# Minibinder swaps against ureidoglycolate hydrolase

The target is ureidoglycolate hydrolase from Bacillota, possibly a single domain of it.

Target sequence: MEPTALKKRIIQNINSDNFGKYGTVIEFTPGYREDFEIRVRQNDGGWRLAVFRVPNRTAQLMENHPNTKESFEPLQGTVLLIVAENSYPGQFEAFLLDKPVCLHEGVWHQVLALSVEAQVKIVENLEVRTEFHYFERDIEPIII

Starting minibinder: MSLKEKVEKIKKEIKEYLKKNNIKEYKIKEKKVGDDVLLTLILPEENEEVEEFVKELSKKYKIPAYKDEDENAEYIYIVI

Predicted starting complex, target first:
Amino acid sequence: MEPTALKKRIIQNINSDNFGKYGTVIEFTPGYREDFEIRVRQNDGGWRLAVFRVPNRTAQLMENHPNTKESFEPLQGTVLLIVAENSYPGQFEAFLLDKPVCLHEGVWHQVLALSVEAQVKIVENLEVRTEFHYFERDIEPIII
Amino acid sequence: MSLKEKVEKIKKEIKEYLKKNNIKEYKIKEKKVGDDVLLTLILPEENEEVEEFVKELSKKYKIPAYKDEDENAEYIYIVI
């Protein structure tokens, strides 16, 4: 029996209470008093910094990367970030990507543009392995 | 018209429509998202007439609009 789909289908705002199992929110830890706080660190290999023009209005699949964390920083437009824990791809949640985050390795994810145009900045390992989960039915915001 | 003026005009049109149609239970949330403003109209249950009104707003202002719902409410998202 497949797990029950998400109990809430609404777009959530990102905060430490609801996003921590998917990734690190890139903002100061509350009460951190210095001007520089390392929130995410990788010790291996090279990395790459990219921009992505988000063309999708629907999600046919999610990806995960077992060997790299992956940051998403909103640059332009309104982006919906869909994420799920590795063991439960059918139990995905949707978040408004209104601040930078860095996903844990193996987290299922996809981004969708809600605005006409949208761009995100991505940082991840230079070498990336990718696994795919295909939805039985495409996930889409219902257009009015 | 500035983004701020456009947002206020759209909010006013929504509130006037809801008043005219005796829809008293609703919330409108506004959030700045990058260079956009996301309006969220929250209704206690799905309302197809309000959806049709928002569809006409979407065409008038050339802005995307979406809907979603959970067990408590309908959520109408308008990306300005």
């Amino acid at each position: 029996m497949e797990p029950t789909a998400l109990k809430k289908r609404i777009i959530q705002n990102i905060n430490s209470d609801n996003f921590g199992k998917y990734g690190t929110v890139i903002e100061f830890t509350p009460g951190y008093r210095e001007d520089f706080e390392i929130r995410v660190r990788q010790n291996d290999g090279g990395w790459r910094l990219a921009v992505f023009r988000v063309p999708n209005r629907t999600a046919q699949l999610m990806e995960n990367h077992p060997n790299t964390k992956e940051s998403f920083e909103p640059l332009q437009g309104t982006v919906l970030l869909i994420v799920a824990e590795n063991s439960y791809p059918g139990q995905f949640e949707a978040f408004l990507l209104d601040k930078p985050v860095c996903l844990h390795e193996g987290v299922w994810h996809q981004v969708l543009a809600l605005s006409v145009e949208a761009q995100v900045k991505i940082v991840e390992n230079l070498e990336v392995r990718t696994e795919f989960h295909y939805f039985e039915r495409d996930i889409e915001p219902i257009i009015i | 018209m500035s983004l701020k003026e456009k947002v206020e005009k759209i909010k006013k049109e929504i509130k006037e429509y809801l008043k005219k149609n005796n829809i008293k239970e609703y919330k409108i949330k506004e959030k700045k998202v990058g260079d956009d403003v996301l309006l969220t109209l929250i209704l206690p249950e799905e309302n197809e007439e309000v959806e049709e009104f928002v569809k006409e707003l979407s065409k008038k202002y050339k802005i995307p609009a979406y809907k979603d719902e959970d067990e408590n409410a309908e959520y109408i998202y308008i990306v300005i």

All structures and binding effects described here come from computation, and none has been measured.

## D36→E + D68→Q

The D36→E + D68→Q mutant is predicted to bind more strongly than the starting design. On the binder's second strand, D36 lies against target G77 and hydrogen-bonds to target T78, including its backbone. Glutamate keeps these contacts and, being one methylene longer, also reaches target S115 for a hydrogen bond.

On the third strand, D68 bonds to the backbone of target I10, whereas Q68 only grazes that region. Binder K31, D35 and V79 also give up contacts with target L96, G77 and S115, respectively. The longer reach at 36 is a plausible source of the gain, but neither swap is tested alone. Both are kept, and this mutant becomes the working design.

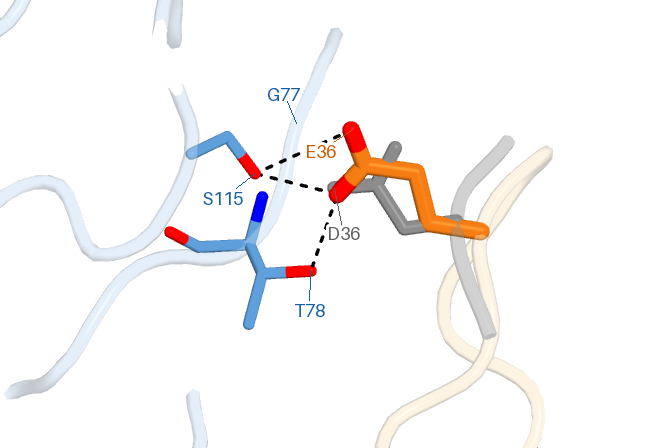
D36→E beside target G77, T78 and S115, with the old side chain in gray, the new one in orange and the target's residues in blue. Each close-up shows one of several predicted models, with close polar atoms joined by dashes; only those that persist from model to model count as bonds in the text.

## Y77→E

The predicted outcome of Y77→E is a less stable complex. Y77, on the binder's fourth strand, rests against target I11 and hydrogen-bonds to its backbone. Glutamate loses the bond and hardly meets I11. A short, charged side chain seems a poor substitute for a ring that can cover a hydrophobic residue while offering a hydroxyl. Binder K31 gains contacts with target N13 and L96, but binder K67 ends up near the like charge of target K7. Y77 stays.

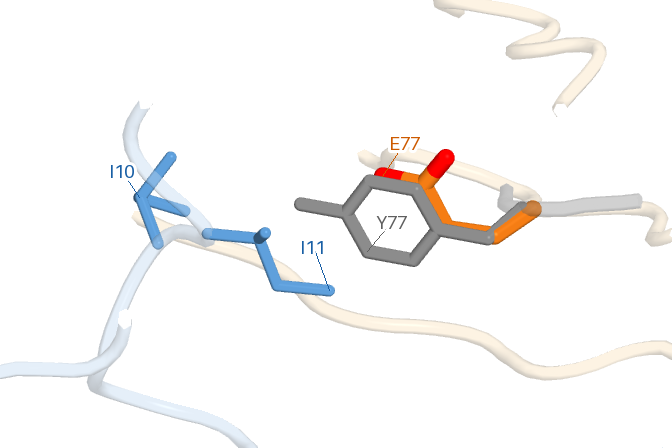
Y77→E with target I10 and I11.

## E36→A + V79→I

Once E36→A + V79→I is introduced, the modelled interaction weakens sharply, and the binder can no longer be placed reliably. Alanine cannot make the side-chain hydrogen bonds that E36 offers around target T78 and S115. Isoleucine adds bulk on the fourth strand, where V79 meets target L114. Lost bonds, crowding or both could be responsible, and neither swap is kept.

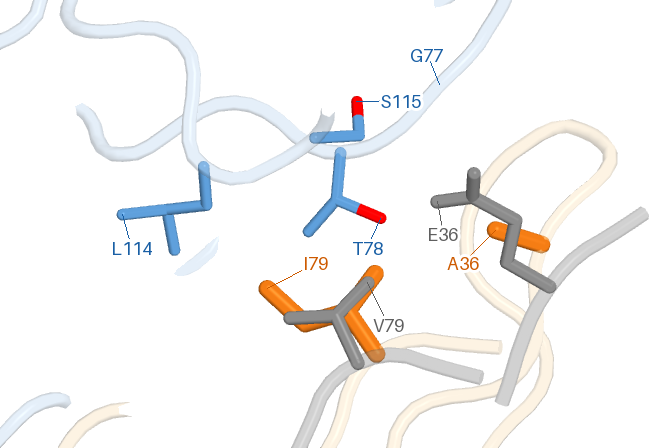
V79→I and E36→A with target G77, T78, L114 and S115.

## L38→I + K55→E

For L38→I + K55→E, we'd expect far weaker binding than the working design's, and no dependable complex emerges. Binder L38 sits on the second strand against target L96. Isoleucine is similarly hydrophobic but branches closer to the backbone, which may spoil the fit. K55, in the binder's second helix, lies against the target's last residue, I144. Glutamate shortens that side chain and reverses its charge, possibly a drawback near the end of the target chain. The two effects cannot be separated, and both swaps are dropped.

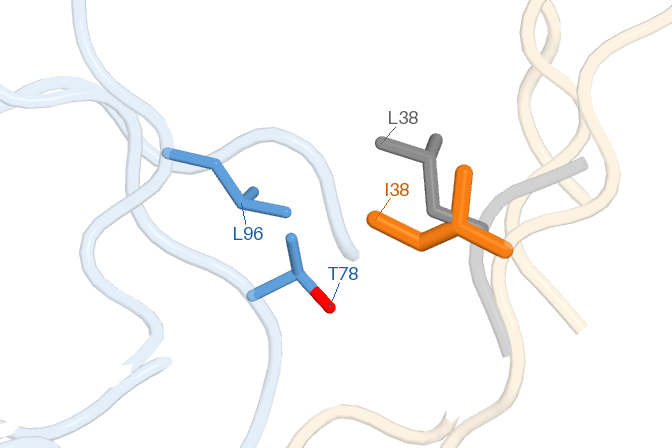
L38→I with target T78 and L96.

## E69→Q + V79→M

E69→Q + V79→M is predicted to be strongly affinity-reducing, with no trustworthy placement on the target. In the working design, E69 on the third strand pairs backbone to backbone with target K7. Glutamine could in principle keep that bond, but it removes a negative charge beside the target's basic K7, K8 and R9. Methionine puts a longer chain where the compact V79 meets target L114. Either change might matter, and the working design stands.

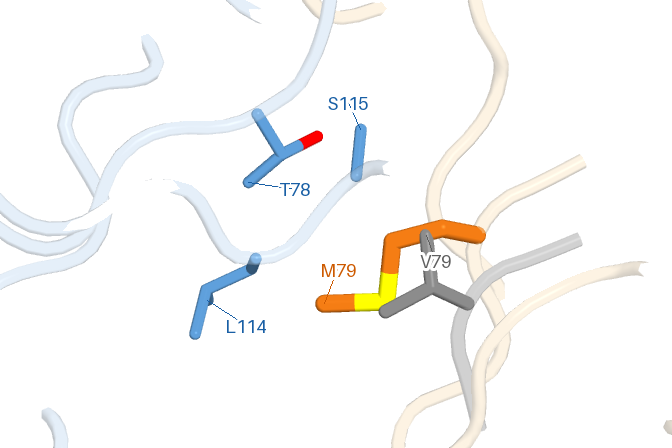
V79→M with target T78, L114 and S115.

## K67→L + E69→D

The K67→L + E69→D mutant is predicted to bind less strongly. Both positions are on the binder's third strand. Like lysine, L67 makes a backbone hydrogen bond with target I142 and nestles against target I142 and I144. D69 likewise keeps the backbone bond to target K7. The only contact lost is between binder Y66 and target I142, so the contacts explain little of the decline. Neither swap is carried forward.

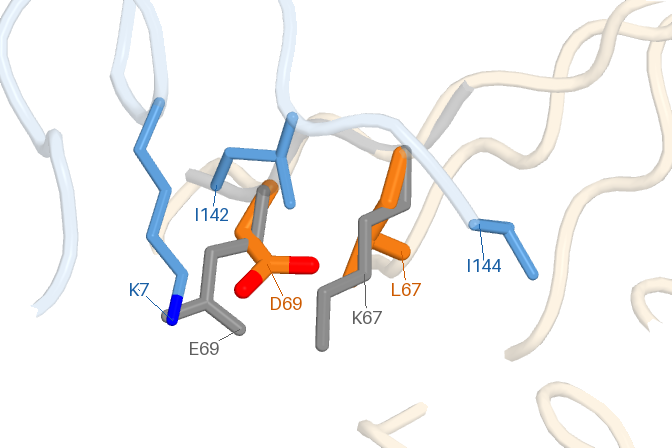
K67→L and E69→D with target K7, I142 and I144.

## Y75→V

Y75→V is computed to destabilize the complex. Tyrosine and valine at this fourth-strand position both touch target I10. The mutant even gains contacts, from binder K31 to target N13 and L96 and from binder Q68 to the backbone of target R9, so the contacts do not account for the result. The larger ring may cover I10 better or help support the binder's sheet. Y75 is retained.

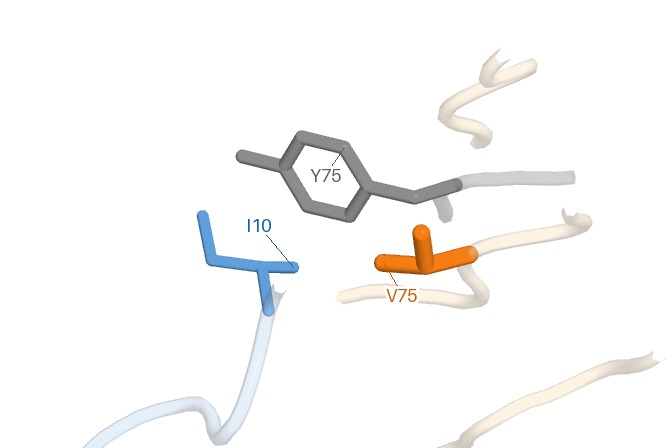
Y75→V with target I10.

## Y66→I + K67→I

With Y66→I + K67→I in place, the predicted interaction weakens greatly and the binding position becomes uncertain. Y66 is central to the third strand's contacts. It lies among target L114, P141, I142 and I143, and hydrogen-bonds to target R57 and the backbone of target L114. Isoleucine has neither its broad ring nor its hydroxyl.

Next door, K67 pairs with the backbone of target I142 and touches target I144. Losing the tyrosine is a plausible cause, but the swap at 67 may contribute too. Both are set aside.

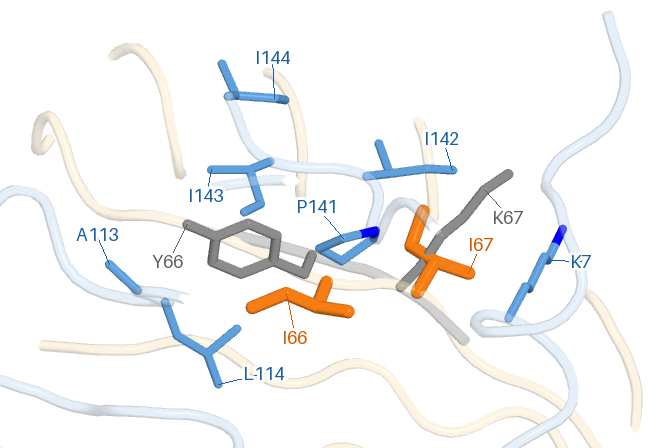
Y66→I and K67→I with target K7, A113, L114 and P141 through I144.

## A65→E + V79→H

We'd expect A65→E + V79→H to bind much more weakly than the working design, and the model settles on no convincing complex. A65, on the third strand, makes a backbone hydrogen bond with target I144. Glutamate brings size and charge to this hydrophobic end of the target, while histidine puts a polar ring where V79 meets target L114. Either could be a poor match for such nonpolar neighbours, and neither is kept.

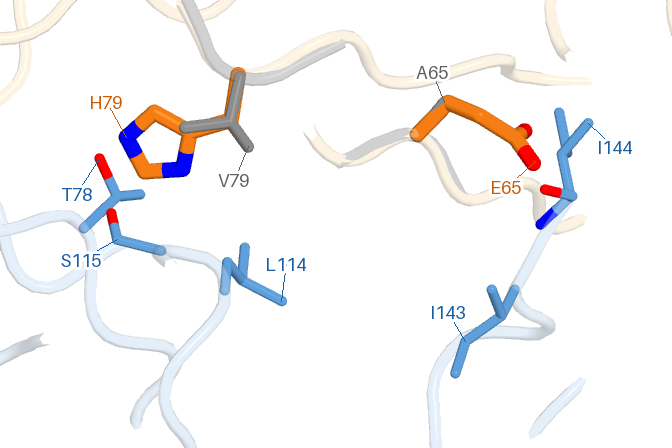
V79→H and A65→E, laid onto the earlier design's pose, with target T78, L114, S115, I143 and I144.

## Q68→M + E69→K

The prediction for Q68→M + E69→K is roughly affinity-neutral. Where Q68 only brushes the target, methionine settles against target I11 and P141. K69 loses the backbone bond that E69 makes with target K7 and leans on target K8 instead. New nonpolar contact may offset the lost bond and the added positive charge, or both swaps may simply matter little. The working design is unchanged.

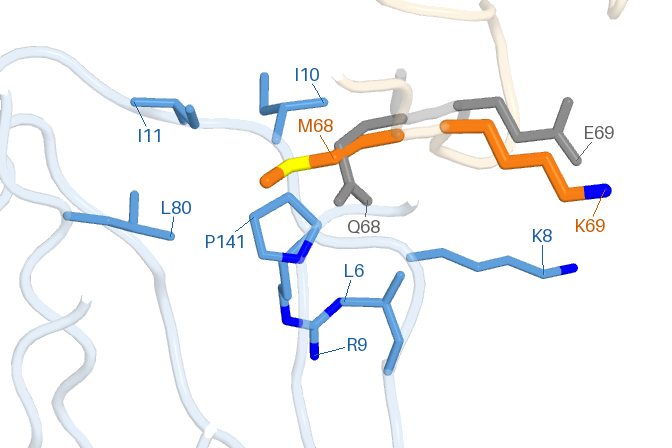
Q68→M and E69→K with target L6, K8, R9, I10, I11, L80 and P141.

## G34→V

The G34→V mutant is expected to bind more strongly. G34, in the loop between the binder's first two strands, has no lasting contact with the target. Valine supplies a small hydrophobic side chain that rests on target P74. Its neighbours engage as well: binder K31 meets target L96, V33 meets target D98, and D35 meets target Q76. Valine likely fills unused space and may also steady the loop. This single swap joins the working design.

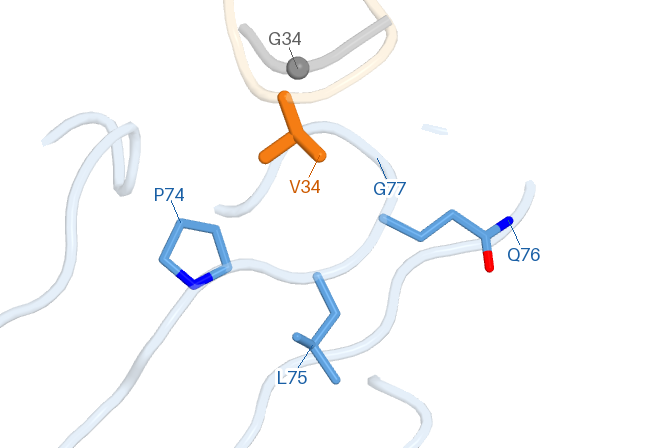
G34→V with target P74, L75, Q76 and G77.

## L38→K + E69→P

The computed outcome of L38→K + E69→P is severe destabilization, leaving no credible binding arrangement. Lysine puts a charge where binder L38 makes hydrophobic contact with target L96. E69 now forms a salt bridge with target K7, which proline cannot do, and proline also lacks the backbone NH useful in a strand. Either swap could be damaging, and both are discarded.

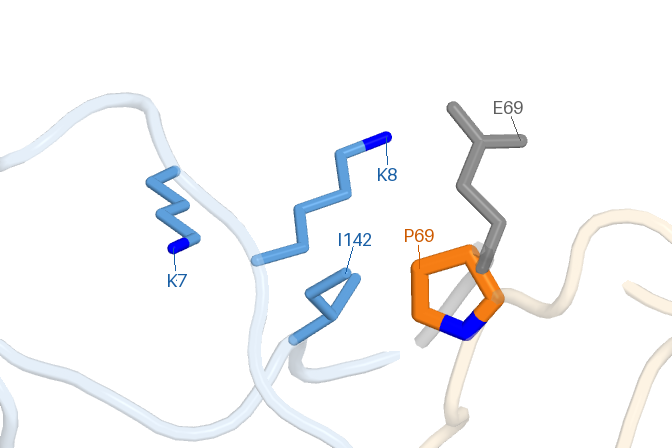
E69→P with target K7, K8 and I142.

## D35→E + A65→F

Once D35→E + A65→F is introduced, the predicted interaction weakens. In the binder's loop, E35 does what D35 does, touching target Q76 and hydrogen-bonding to the backbone of target G77. F65 lies against target I144 but loses alanine's backbone bond to it. Binder K55 also loses target I144, and binder K67 loses both its backbone bond and its packing with target I142.

This pattern suggests that the bulky ring disturbs the pairing with the target's tail, although A65→F is not tested alone. The pair is not kept.

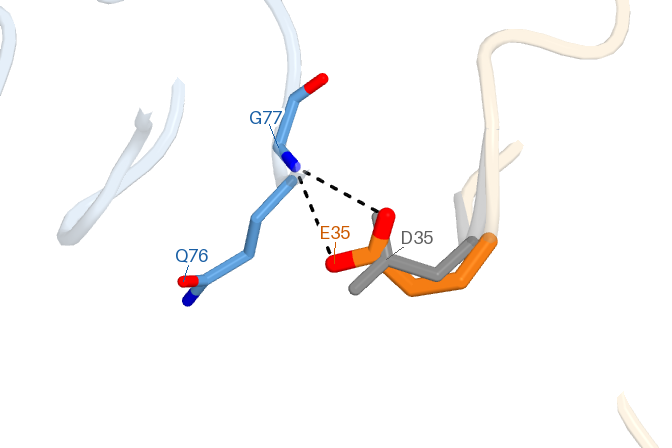
D35→E with target Q76 and G77.

## P64→E

For P64→E, we'd expect binding about on par with the working design's. This loop residue, just before the binder's third strand, only skims target L114 and V116 as either proline or glutamate. Binder A65 gains contact with target I144, while binder Q68 loses contact with target I10. The position seems peripheral enough to tolerate a charge, and P64 stays.

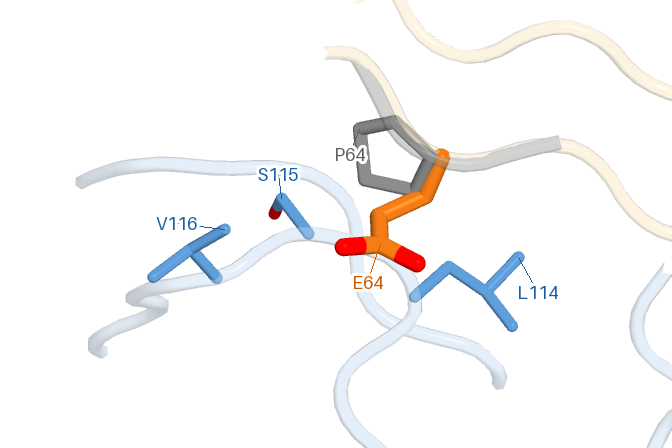
P64→E with target L114, S115 and V116.

## D35→E + V79→E

D35→E + V79→E is expected to reduce affinity greatly, and the binder finds no reliable position. The swap at 35 lengthens the acid beside target Q76 and G77, a change that keeps its contacts in the previous pairing. V79 now sits only loosely against target T78, L114 and S115, but a charge there may be costly to bury. Every mutant that replaces V79 loses its defined placement, which suggests a sensitive site, though each also carries another swap. Neither swap is adopted here.

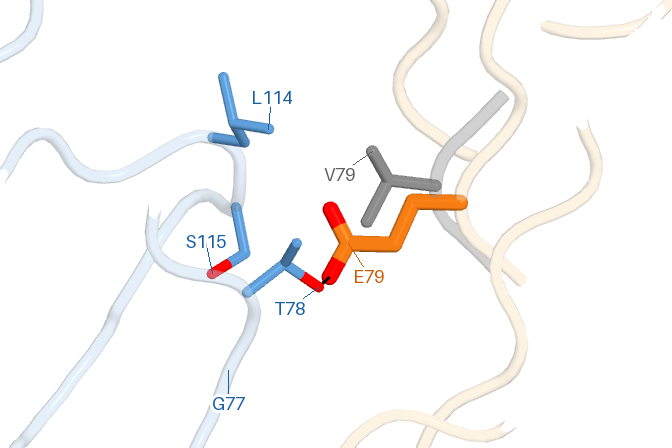
V79→E with target G77, T78, L114 and S115.

## D35→E + Q68→S

The D35→E + Q68→S mutant is predicted to bind more strongly. E35 again keeps the contacts with target Q76 and G77. In the current working design, Q68 touches target I10 and hydrogen-bonds to the backbones of target L6, R9 and I11. Serine keeps only the bond to R9, but neighbouring binder E69 gains packing and a salt bridge with target K8. Binder K31 also comes near the like charge of target K99.

The smaller residue may let the third strand sit more comfortably, though the gain cannot be assigned to either swap. Both are carried forward.

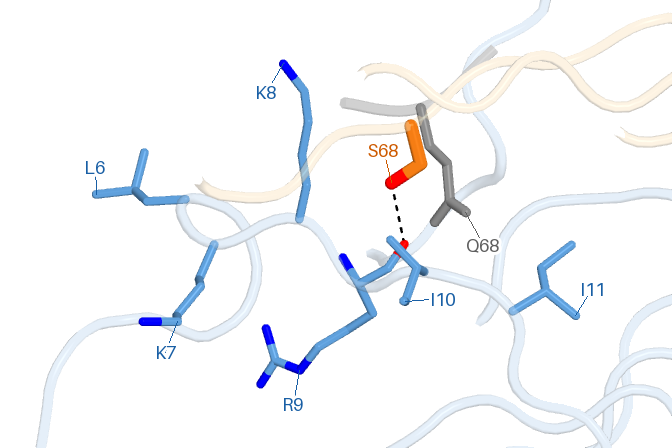
Q68→S with target L6 through I11.

## The resulting design

The best design overall differs from the start by G34→V + D35→E + D36→E + D68→S. It is predicted to bind far better than the starting design, with a confidently modelled interface.

Final sequence: MSLKEKVEKIKKEIKEYLKKNNIKEYKIKEKKVVEEVLLTLILPEENEEVEEFVKELSKKYKIPAYKSEDENAEYIYIVI

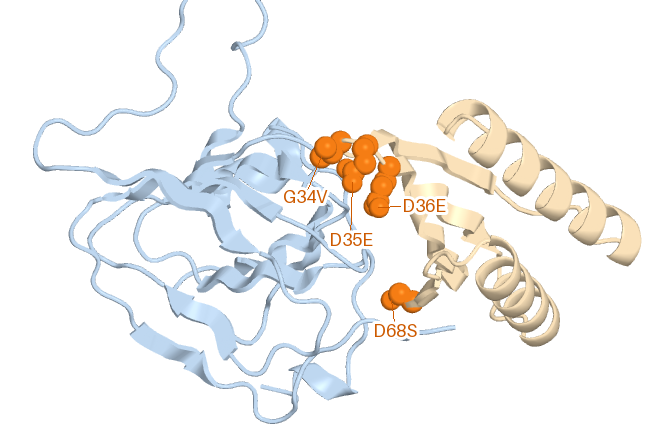
The whole final complex, with the target in pale blue, the binder in pale orange and the side chains that differ from the start as orange spheres.

## What this target wants from a binder

The predictions favor a binder strand that pairs with the target's hydrophobic tail. Binder A65 and K67 make backbone bonds to target I144 and I142, and Y66 sets its ring among target L114 and P141 through I143. Binder V54, K55 and I76 surround target I144. A small residue at 65 and tyrosine at 66 look safest.

Along target P74 through T78, the predictions favor a small hydrophobic residue at binder 34, acids at 35 and 36, and enough length at 36 to reach target S115. Binder K31, V33 and L38 cover target L96, with K31 forming a salt bridge to target D98.

Near the target's N-terminus, the modelled preference is for tyrosines at binder 75 and 77, against target I10 and I11. Serine at 68 and glutamate at 69 suit the basic stretch around target K8 and R9, although these positions allow some variation.

The clearest predicted costs of single swaps come from replacing Y75 with valine or Y77 with glutamate. Paired swaps also argue, less directly, against replacing L38 or Y66, enlarging A65, trimming E36, putting proline at 69, or placing anything larger or more polar than valine at 79.